# Designing a minibinder against a putative partitioning-associated protein

The target is a putative partitioning-associated protein from Gammaproteobacteria.

Target sequence: MITDIDSIGIVTPVAFKEMLATGNVESASIQVSEKGLIIVLQLGASTRILGRSRGGARCFHSVDGAASVLLQHGIYQFNVDVEGWLPRTLTRNKGRSLLGKASDDL

Starting binder: SELEEKIKKLEALAEKILADPNPSKAKYDEAEDLYDEIVSYFFEDFDFEGVKLSDEDFKLRQKVRELYYDGEPSAEEIATNARFFLRILRAQ

In silico complex, binder last:
């Protein structure tokens, strides 16, 4: 789990697409942070977190959500390192309704 | 419902951003994060088979998907999409 997300640089969506287009995305992984799931990218010699144009890391609420972004951008092979993450399928069944999820923060 | 309350909160956040001449990055971050959570629910867990979409709502669903992949909705888009999600939730 990444516990110091702010110490790792981000890549904006535009810069990410440019790095993809030039063949500079070496690998990708989905990892757990204190704020949620994140996409970690090896961009040449540097490690970056997929972020937002306004700054900060983009956090995902499911492995499928993060994976779908990678798949849509043509990245079909990536690692998933989600020790300690509780996926929605394991937590959703505890309440069986959306009403029972009031305290589940994003 | 909790989901309905989250969507209403999202709409309110977006409207506050639109009304603010100098909205803070923190308020945008809060709105975008909540938006992504709600979108992930509707594209991963919600059963659209029981909901008939108007042509306008079908196009809006497609745009919501595009914004999720490319990741930068405006506050106006967030508000519009929050209203869309409320319509969908209430139609089932």
């Amino acid at each position: 789990m990444i516990t110091d997300i702010d110490s790792i640089g981000i890549v904006t969506p535009v810069a990410f697409k440019e790095m993809l287009a030039t063949g500079n995305v070496e690998s990708a992984s989905i990892q757990v942070s204190e704020k949620g799931l994140i996409i970690v990218l090896q961009l040449g010699a540097s490690t970056r977190i997929l972020g937002r144009s306004r700054g900060g890391a983009r956090c995902f609420h499911s492995v499928d959500g993060a994976a779908s972004v990678l798949l849509q951008h043509g990245i079909y092979q990536f690692n998933v390192d989600v020790e300690g993450w509780l996926p929605r399928t394991l937590t959703r069944n505890k309440g069986r309704s959306l009403l029972g999820k009031a305290s589940d923060d994003l | 419902s909790e989901l309905e309350e989250k969507i209403k909160k999202l709409e309110a956040l977006a409207e506050k951003i639109l009304a603010d001449p100098n909205p803070s990055k923190a308020k945008y971050d809060e709105a975008e994060d909540l938006y992504d959570e709600i979108v992930s629910y509707f594209f991963e867990d919600f059963d659209f088979e029981g909901v008939k979409l108007s042509d306008e709502d079908f196009k809006l669903r497609q745009k919501v998907r595009e914004l999720y992949y490319d990741g930068e909705p405006s506050a106006e888009e967030i508000a519009t999409n929050a209203r869309f999600f409320l319509r969908i939730l209430r139609a089932q």

Nothing here was measured: every structure and outcome comes from a structure prediction model.

## Helix 3 and the middle of helix 2

Q: What does Y69N, in the binder's helix 3, do to the starting design?

A: The candidate is expected to be a much weaker binder. Tyrosine lies against the target's S68, V69 and Q72, whereas with asparagine the model cannot place the binder reliably. A short, polar side chain probably covers this helical surface poorly. The starting design remains the baseline.

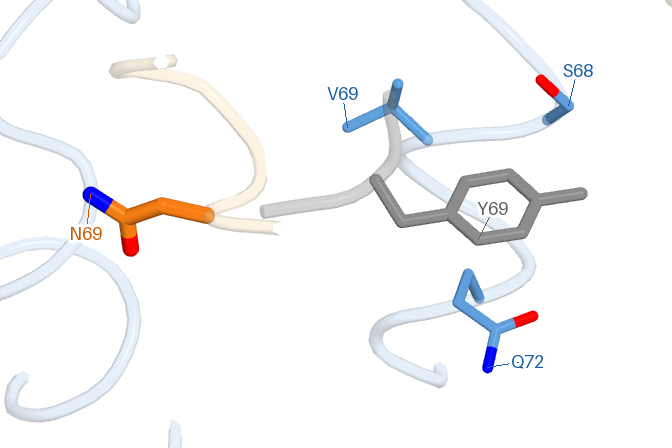
Y69N is laid onto the earlier pose, with the old side chain gray, the new one orange, and the target's S68, V69 and Q72 blue. Each close-up shows one of several predicted models, with close polar atoms joined by dashes; the description keeps to bonds found in a majority of the models.

Q: How does E32L, in helix 2, compare?

A: A weaker binder is expected, so the baseline stands. Glutamate forms salt bridges with the target's R52 and R54. Leucine still touches R52 but cannot pair with either charge, which likely explains the loss. The binder's E72 also loses its contact with the target's P13 and a hydrogen bond to S53.

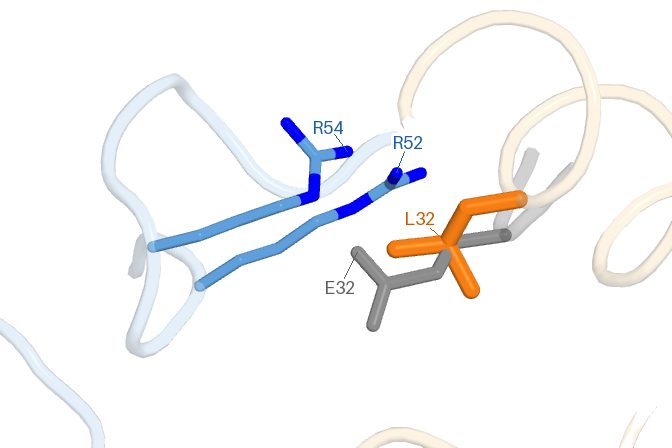
E32L is shown with the target's R52 and R54.

Q: What follows from S40E, further along helix 2?

A: This candidate is expected to be a much stronger binder and becomes the baseline. Serine hydrogen-bonds to the target's R88. Glutamate instead rests against the target's H61 and hydrogen-bonds to its side chain and to the backbone of H61 and S62. Its length and carboxylate appear well suited to the loop's hydrogen-bond donors.

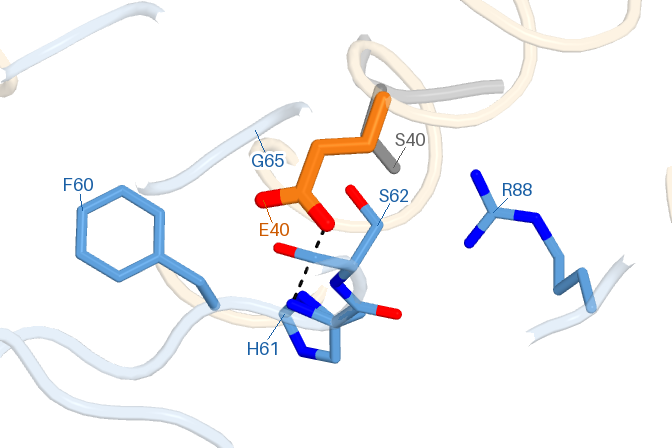
S40E is shown with the target's F60, H61, S62, G65 and R88.

Q: What happens with E40H at the same position?

A: The expected result is a much weaker binder, and E40 stays. Histidine hydrogen-bonds to the target's S62 and the G65 backbone and lies against D64 and G65, but it gives up glutamate's bonds to H61 and the loop backbone. The binder's E44 also loses its bond to S62. New salt bridges from the binder's D29 and D33 to the target's R52 apparently cannot compensate.

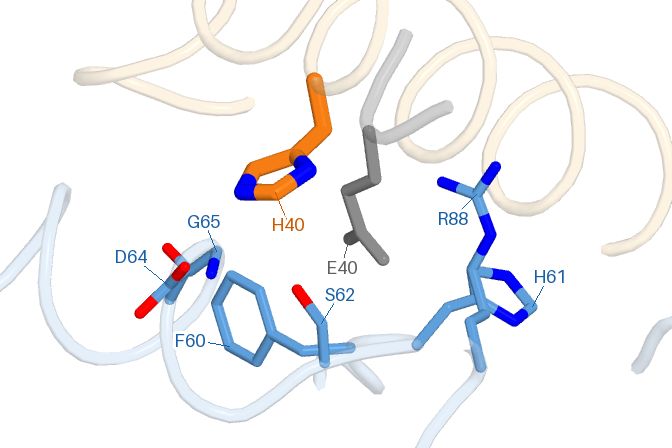
E40H is shown with the target's F60, H61, S62, D64, G65 and R88.

## Aromatic positions and the early turns of helix 2

Q: What comes of combining Y28W and F43M in helix 2 with Y68F in helix 3?

A: Together they are expected to make a stronger binder, and all three enter the baseline. W28 leans on the target's R54, as tyrosine did, and M43 grazes the target's S68, where phenylalanine had no lasting contact. F68 loses tyrosine's hydrogen bond to the target's G65 backbone but keeps its own backbone bond to R58 and its fit against F60, G65 and V69. The binder's E40 gains a bond to the target's S62. No single mutation can be credited.

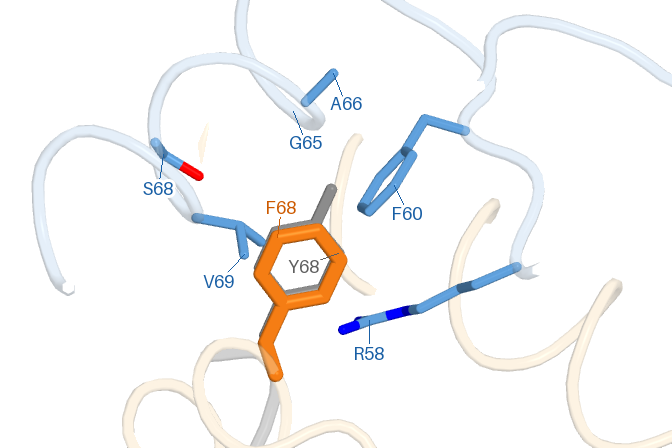
Y68F is shown with the target's R58, F60, G65, A66, S68 and V69.

Q: How does the charge reversal K25E, early in helix 2, fare?

A: It is expected to be about as strong a binder as the baseline, which is retained. Lysine touches the target's G55, while glutamate touches R54 without forming a salt bridge. New hydrogen bonds elsewhere, to the target's R52 and S53, come with a lost contact at S68. Charge seems to matter little at this position.

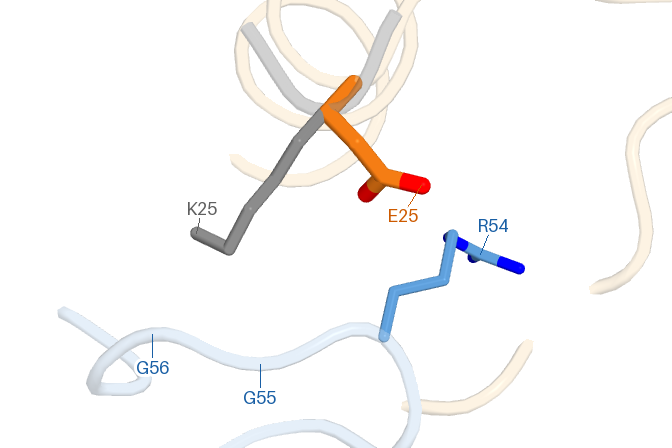
K25E is shown with the target's R54, G55 and G56.

Q: What is the effect of D33F in helix 2?

A: No clear change in binding is expected, and D33 stays. Aspartate hydrogen-bonds to the target's H61, while phenylalanine rests against C59 and H61. The added nonpolar contact may simply offset the lost bond.

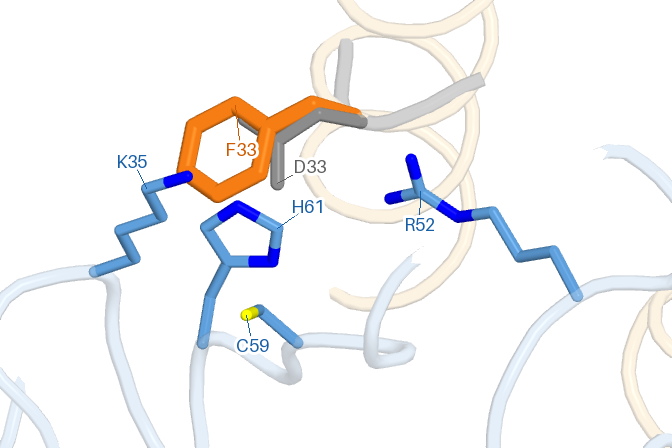
D33F is shown with the target's K35, R52, C59 and H61.

Q: What does Y69L do in helix 3?

A: The candidate is expected to be a stronger binder and takes over as the baseline. Leucine meets the target's S68 and Q72 just as tyrosine did, so the visible gains lie nearby. The binder's D70 now touches and hydrogen-bonds to the target's H73, and its E72 bonds to the S53 backbone. Leucine may preserve the nonpolar cover while letting the following loop settle closer.

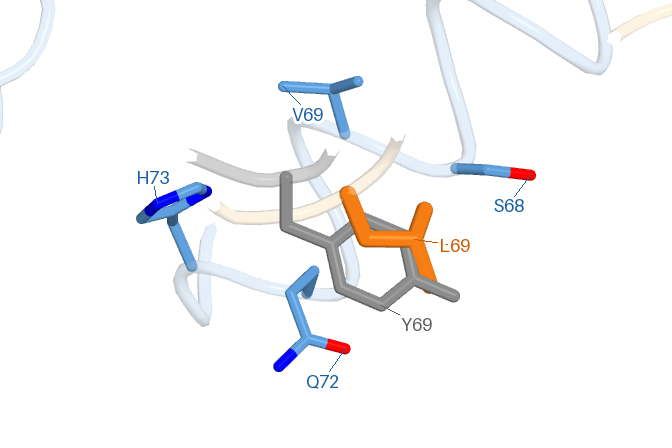
Y69L is shown with the target's S68, V69, Q72 and H73.

## Around the target's F60 and H61

Q: How do D33E and E37K in helix 2 fare alongside F68K in helix 3?

A: A much weaker binder is expected, and none is kept. In the baseline, D33 brushes the target's R52, C59 and H61, E37 rests on H61, and F68 covers F60, G65 and V69. The candidate has no dependable docking arrangement. Lysine plausibly suits that nonpolar patch badly, and added positive charge may be repelled by the target's arginines, but the causes cannot be separated.

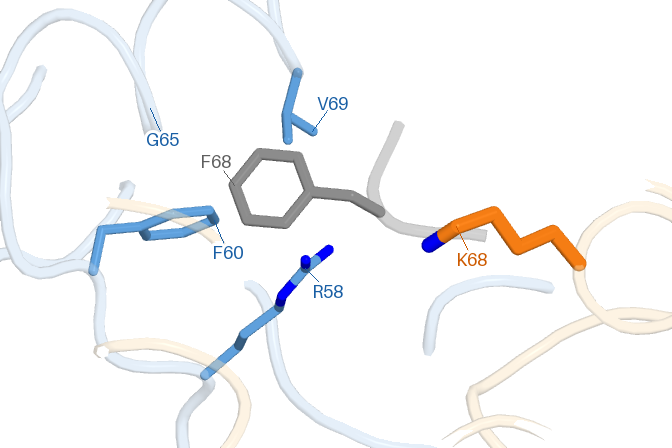
F68K is laid onto the earlier pose beside the target's R58, F60, G65 and V69.

Q: What happens when E40S restores the original serine?

A: The candidate is expected to be a weaker binder, so E40 remains. Glutamate lies against the target's F60 and H61 and hydrogen-bonds to H61 and S62, whereas serine only skims S62. The binder's D45 also loses its salt bridge to the target's R92. Serine seems too short to engage the loop.

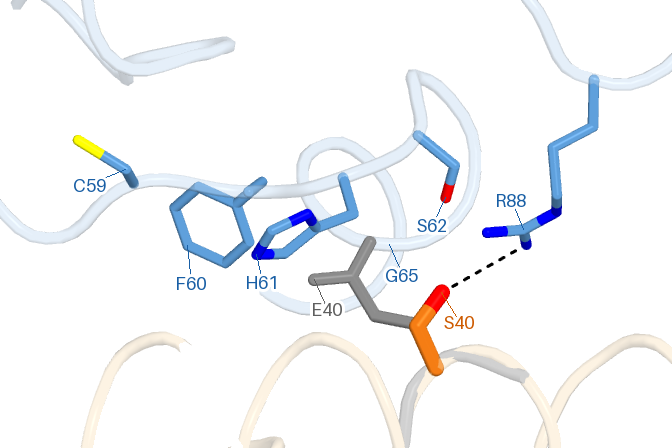
E40S is shown with the target's C59, F60, H61, S62, G65 and R88.

Q: What results from L3N in helix 1 with E37D and Y41F in helix 2?

A: This one is expected to be roughly as strong a binder as the unchanged baseline, and it is set aside. L3 and Y41 both touch the target's L106, but N3 makes no lasting contact and F41 only grazes R88. D37 keeps glutamate's contact with the target's H61 and adds a salt bridge and a backbone hydrogen bond to R88. The gains and losses may cancel.

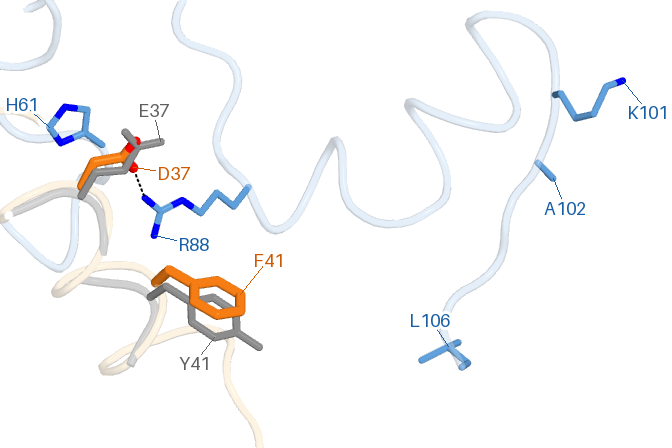
E37D and Y41F are shown with the target's H61, R88, K101, A102 and L106.

Q: What about E37R in helix 2 with F68M and L69Y in helix 3?

A: These are expected to give a much weaker binder, and the baseline holds. R37 touches the target's L106 as well as H61. M68 keeps the backbone bond to R58 but loses the ring's contacts with F60, G65 and V69, and Y69 meets Q72 but not S68. The binder's E40 also loses a bond to the target's H61, and its D70 no longer rests on H73. Uncovering the F60 patch is a plausible cause, though not an isolated one.

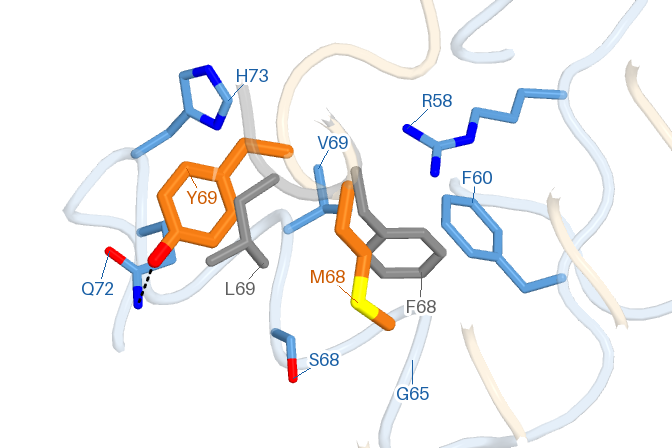
L69Y and F68M are shown with the target's R58, F60, G65, S68, V69, Q72 and H73.

## Facing the target's R54 loop and S68 helix

Q: What does D29A do in helix 2?

A: Binding is expected to be essentially unchanged, and D29 is retained. Aspartate only brushes the target's G55, so alanine, with no lasting contact, probably has little to lose. Elsewhere, the binder's K25 leaves G55, and its P73 backbone gains a hydrogen bond to the target's R54.

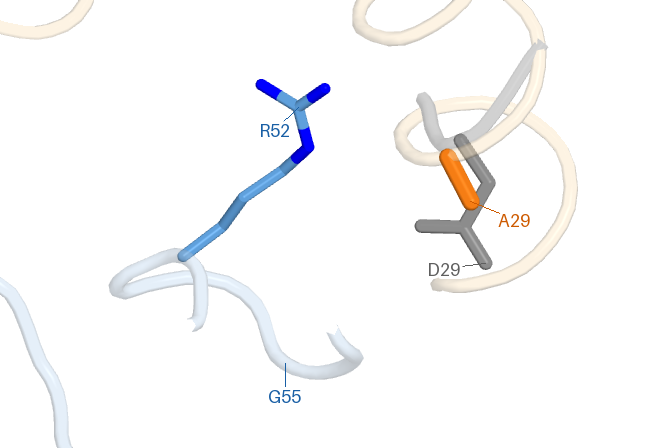
D29A is shown with the target's R52 and G55.

Q: How does W28R, next door, compare?

A: A weaker binder is expected, so W28 stays. Both side chains lie against the target's R54, but arginine brings a positive charge close to another. An aromatic ring can pair favorably with arginine, so the loss likely reflects both the missing ring and repulsion.

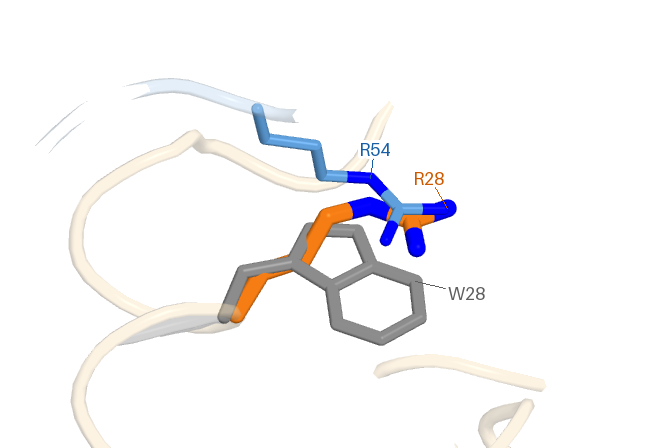
W28R is shown with the target's R54.

Q: What follows from D36E in helix 2, L69V in helix 3 and D70T in the loop after it?

A: The candidate is expected to be a much weaker binder and is dropped. E36 preserves the salt bridge to the target's R58. The shorter V69 on the binder reaches the target's Q72 but not S68. T70 loses aspartate's salt bridge to K17 and its bond to H73, only skimming the target's P13, K17 and R58. The losses at 69 and 70 are the likelier causes, but neither is tested alone.

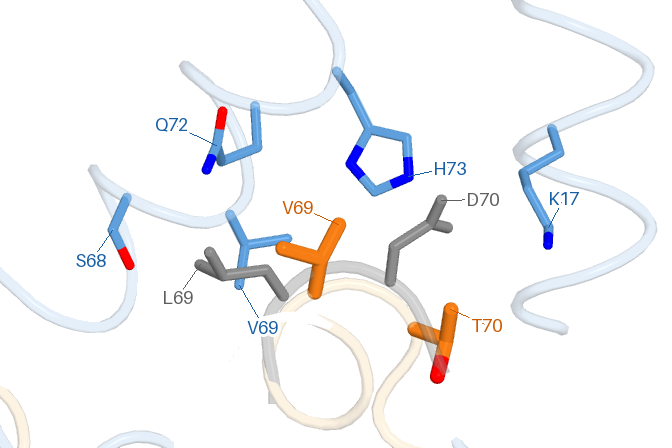
L69V and D70T are shown with the target's K17, S68, V69, Q72 and H73.

Q: What comes of K6R in helix 1, Y41H in helix 2 and L69H in helix 3?

A: The combination is expected to be a weaker binder, leaving the baseline in place. Neither residue at position 6 makes a lasting contact, and H41 gives up the target's L106 for a glancing touch on R88. H69 meets the target's S68, V69 and Q72, yet the binder's D70 loses H73 and its E72 loses the bond to the S53 backbone. These are the contacts that came with leucine, which suggests a role for position 69, although Y41H may contribute.

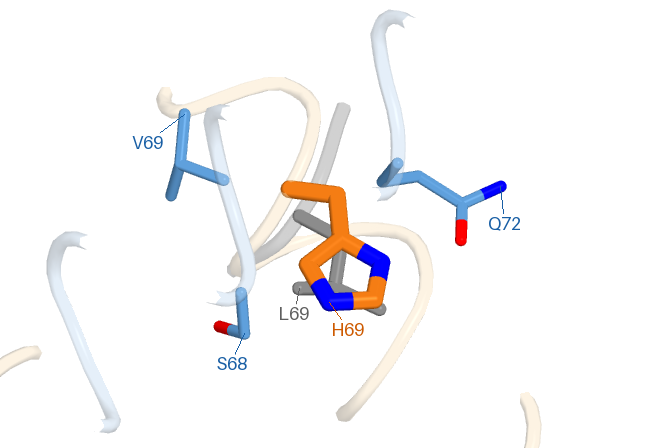
L69H is shown with the target's S68, V69 and Q72.

## What the target wants

The best design carries Y28W, S40E, F43M, Y68F and Y69L. It has a confidently modelled interface and is expected to be a much stronger binder than the starting design.

Best design: SELEEKIKKLEALAEKILADPNPSKAKWDEAEDLYDEIVEYFMEDFDFEGVKLSDEDFKLRQKVRELFLDGEPSAEEIATNARFFLRILRAQ

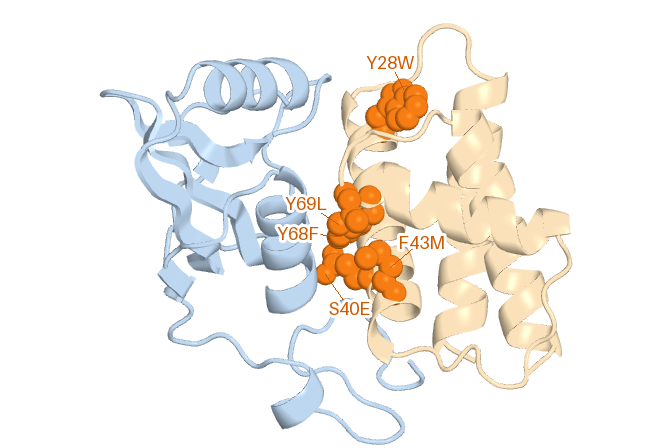
The final complex is shown with the target pale blue, the binder pale orange, and side chains that differ from the start as orange spheres.

The predictions favor an acidic helix 2 facing the target's arginine-rich loops. The clearest preference is glutamate at binder position 40, bonding to the target's H61 and S62. The binder's E32 pairs with R54, D36 with R58, E44 with R88, and D45 with R88 and R92, although the last three positions are never tested alone.

They also favor an aromatic ring at binder position 28 against the target's R54, and leucine at 69 against S68 and Q72. Evidence from combined mutations supports keeping a ring at 68 over the target's F60, G65 and V69, and aspartate at 70 beside K17 and H73. Binder positions 25, 29 and 33 tolerate the single mutations tried.

The predictions argue against serine or histidine at binder position 40, leucine at 32, arginine at 28 and asparagine at 69. Less certainly, they discourage positive charge at 37 and replacing the ring at 68 with a flexible side chain.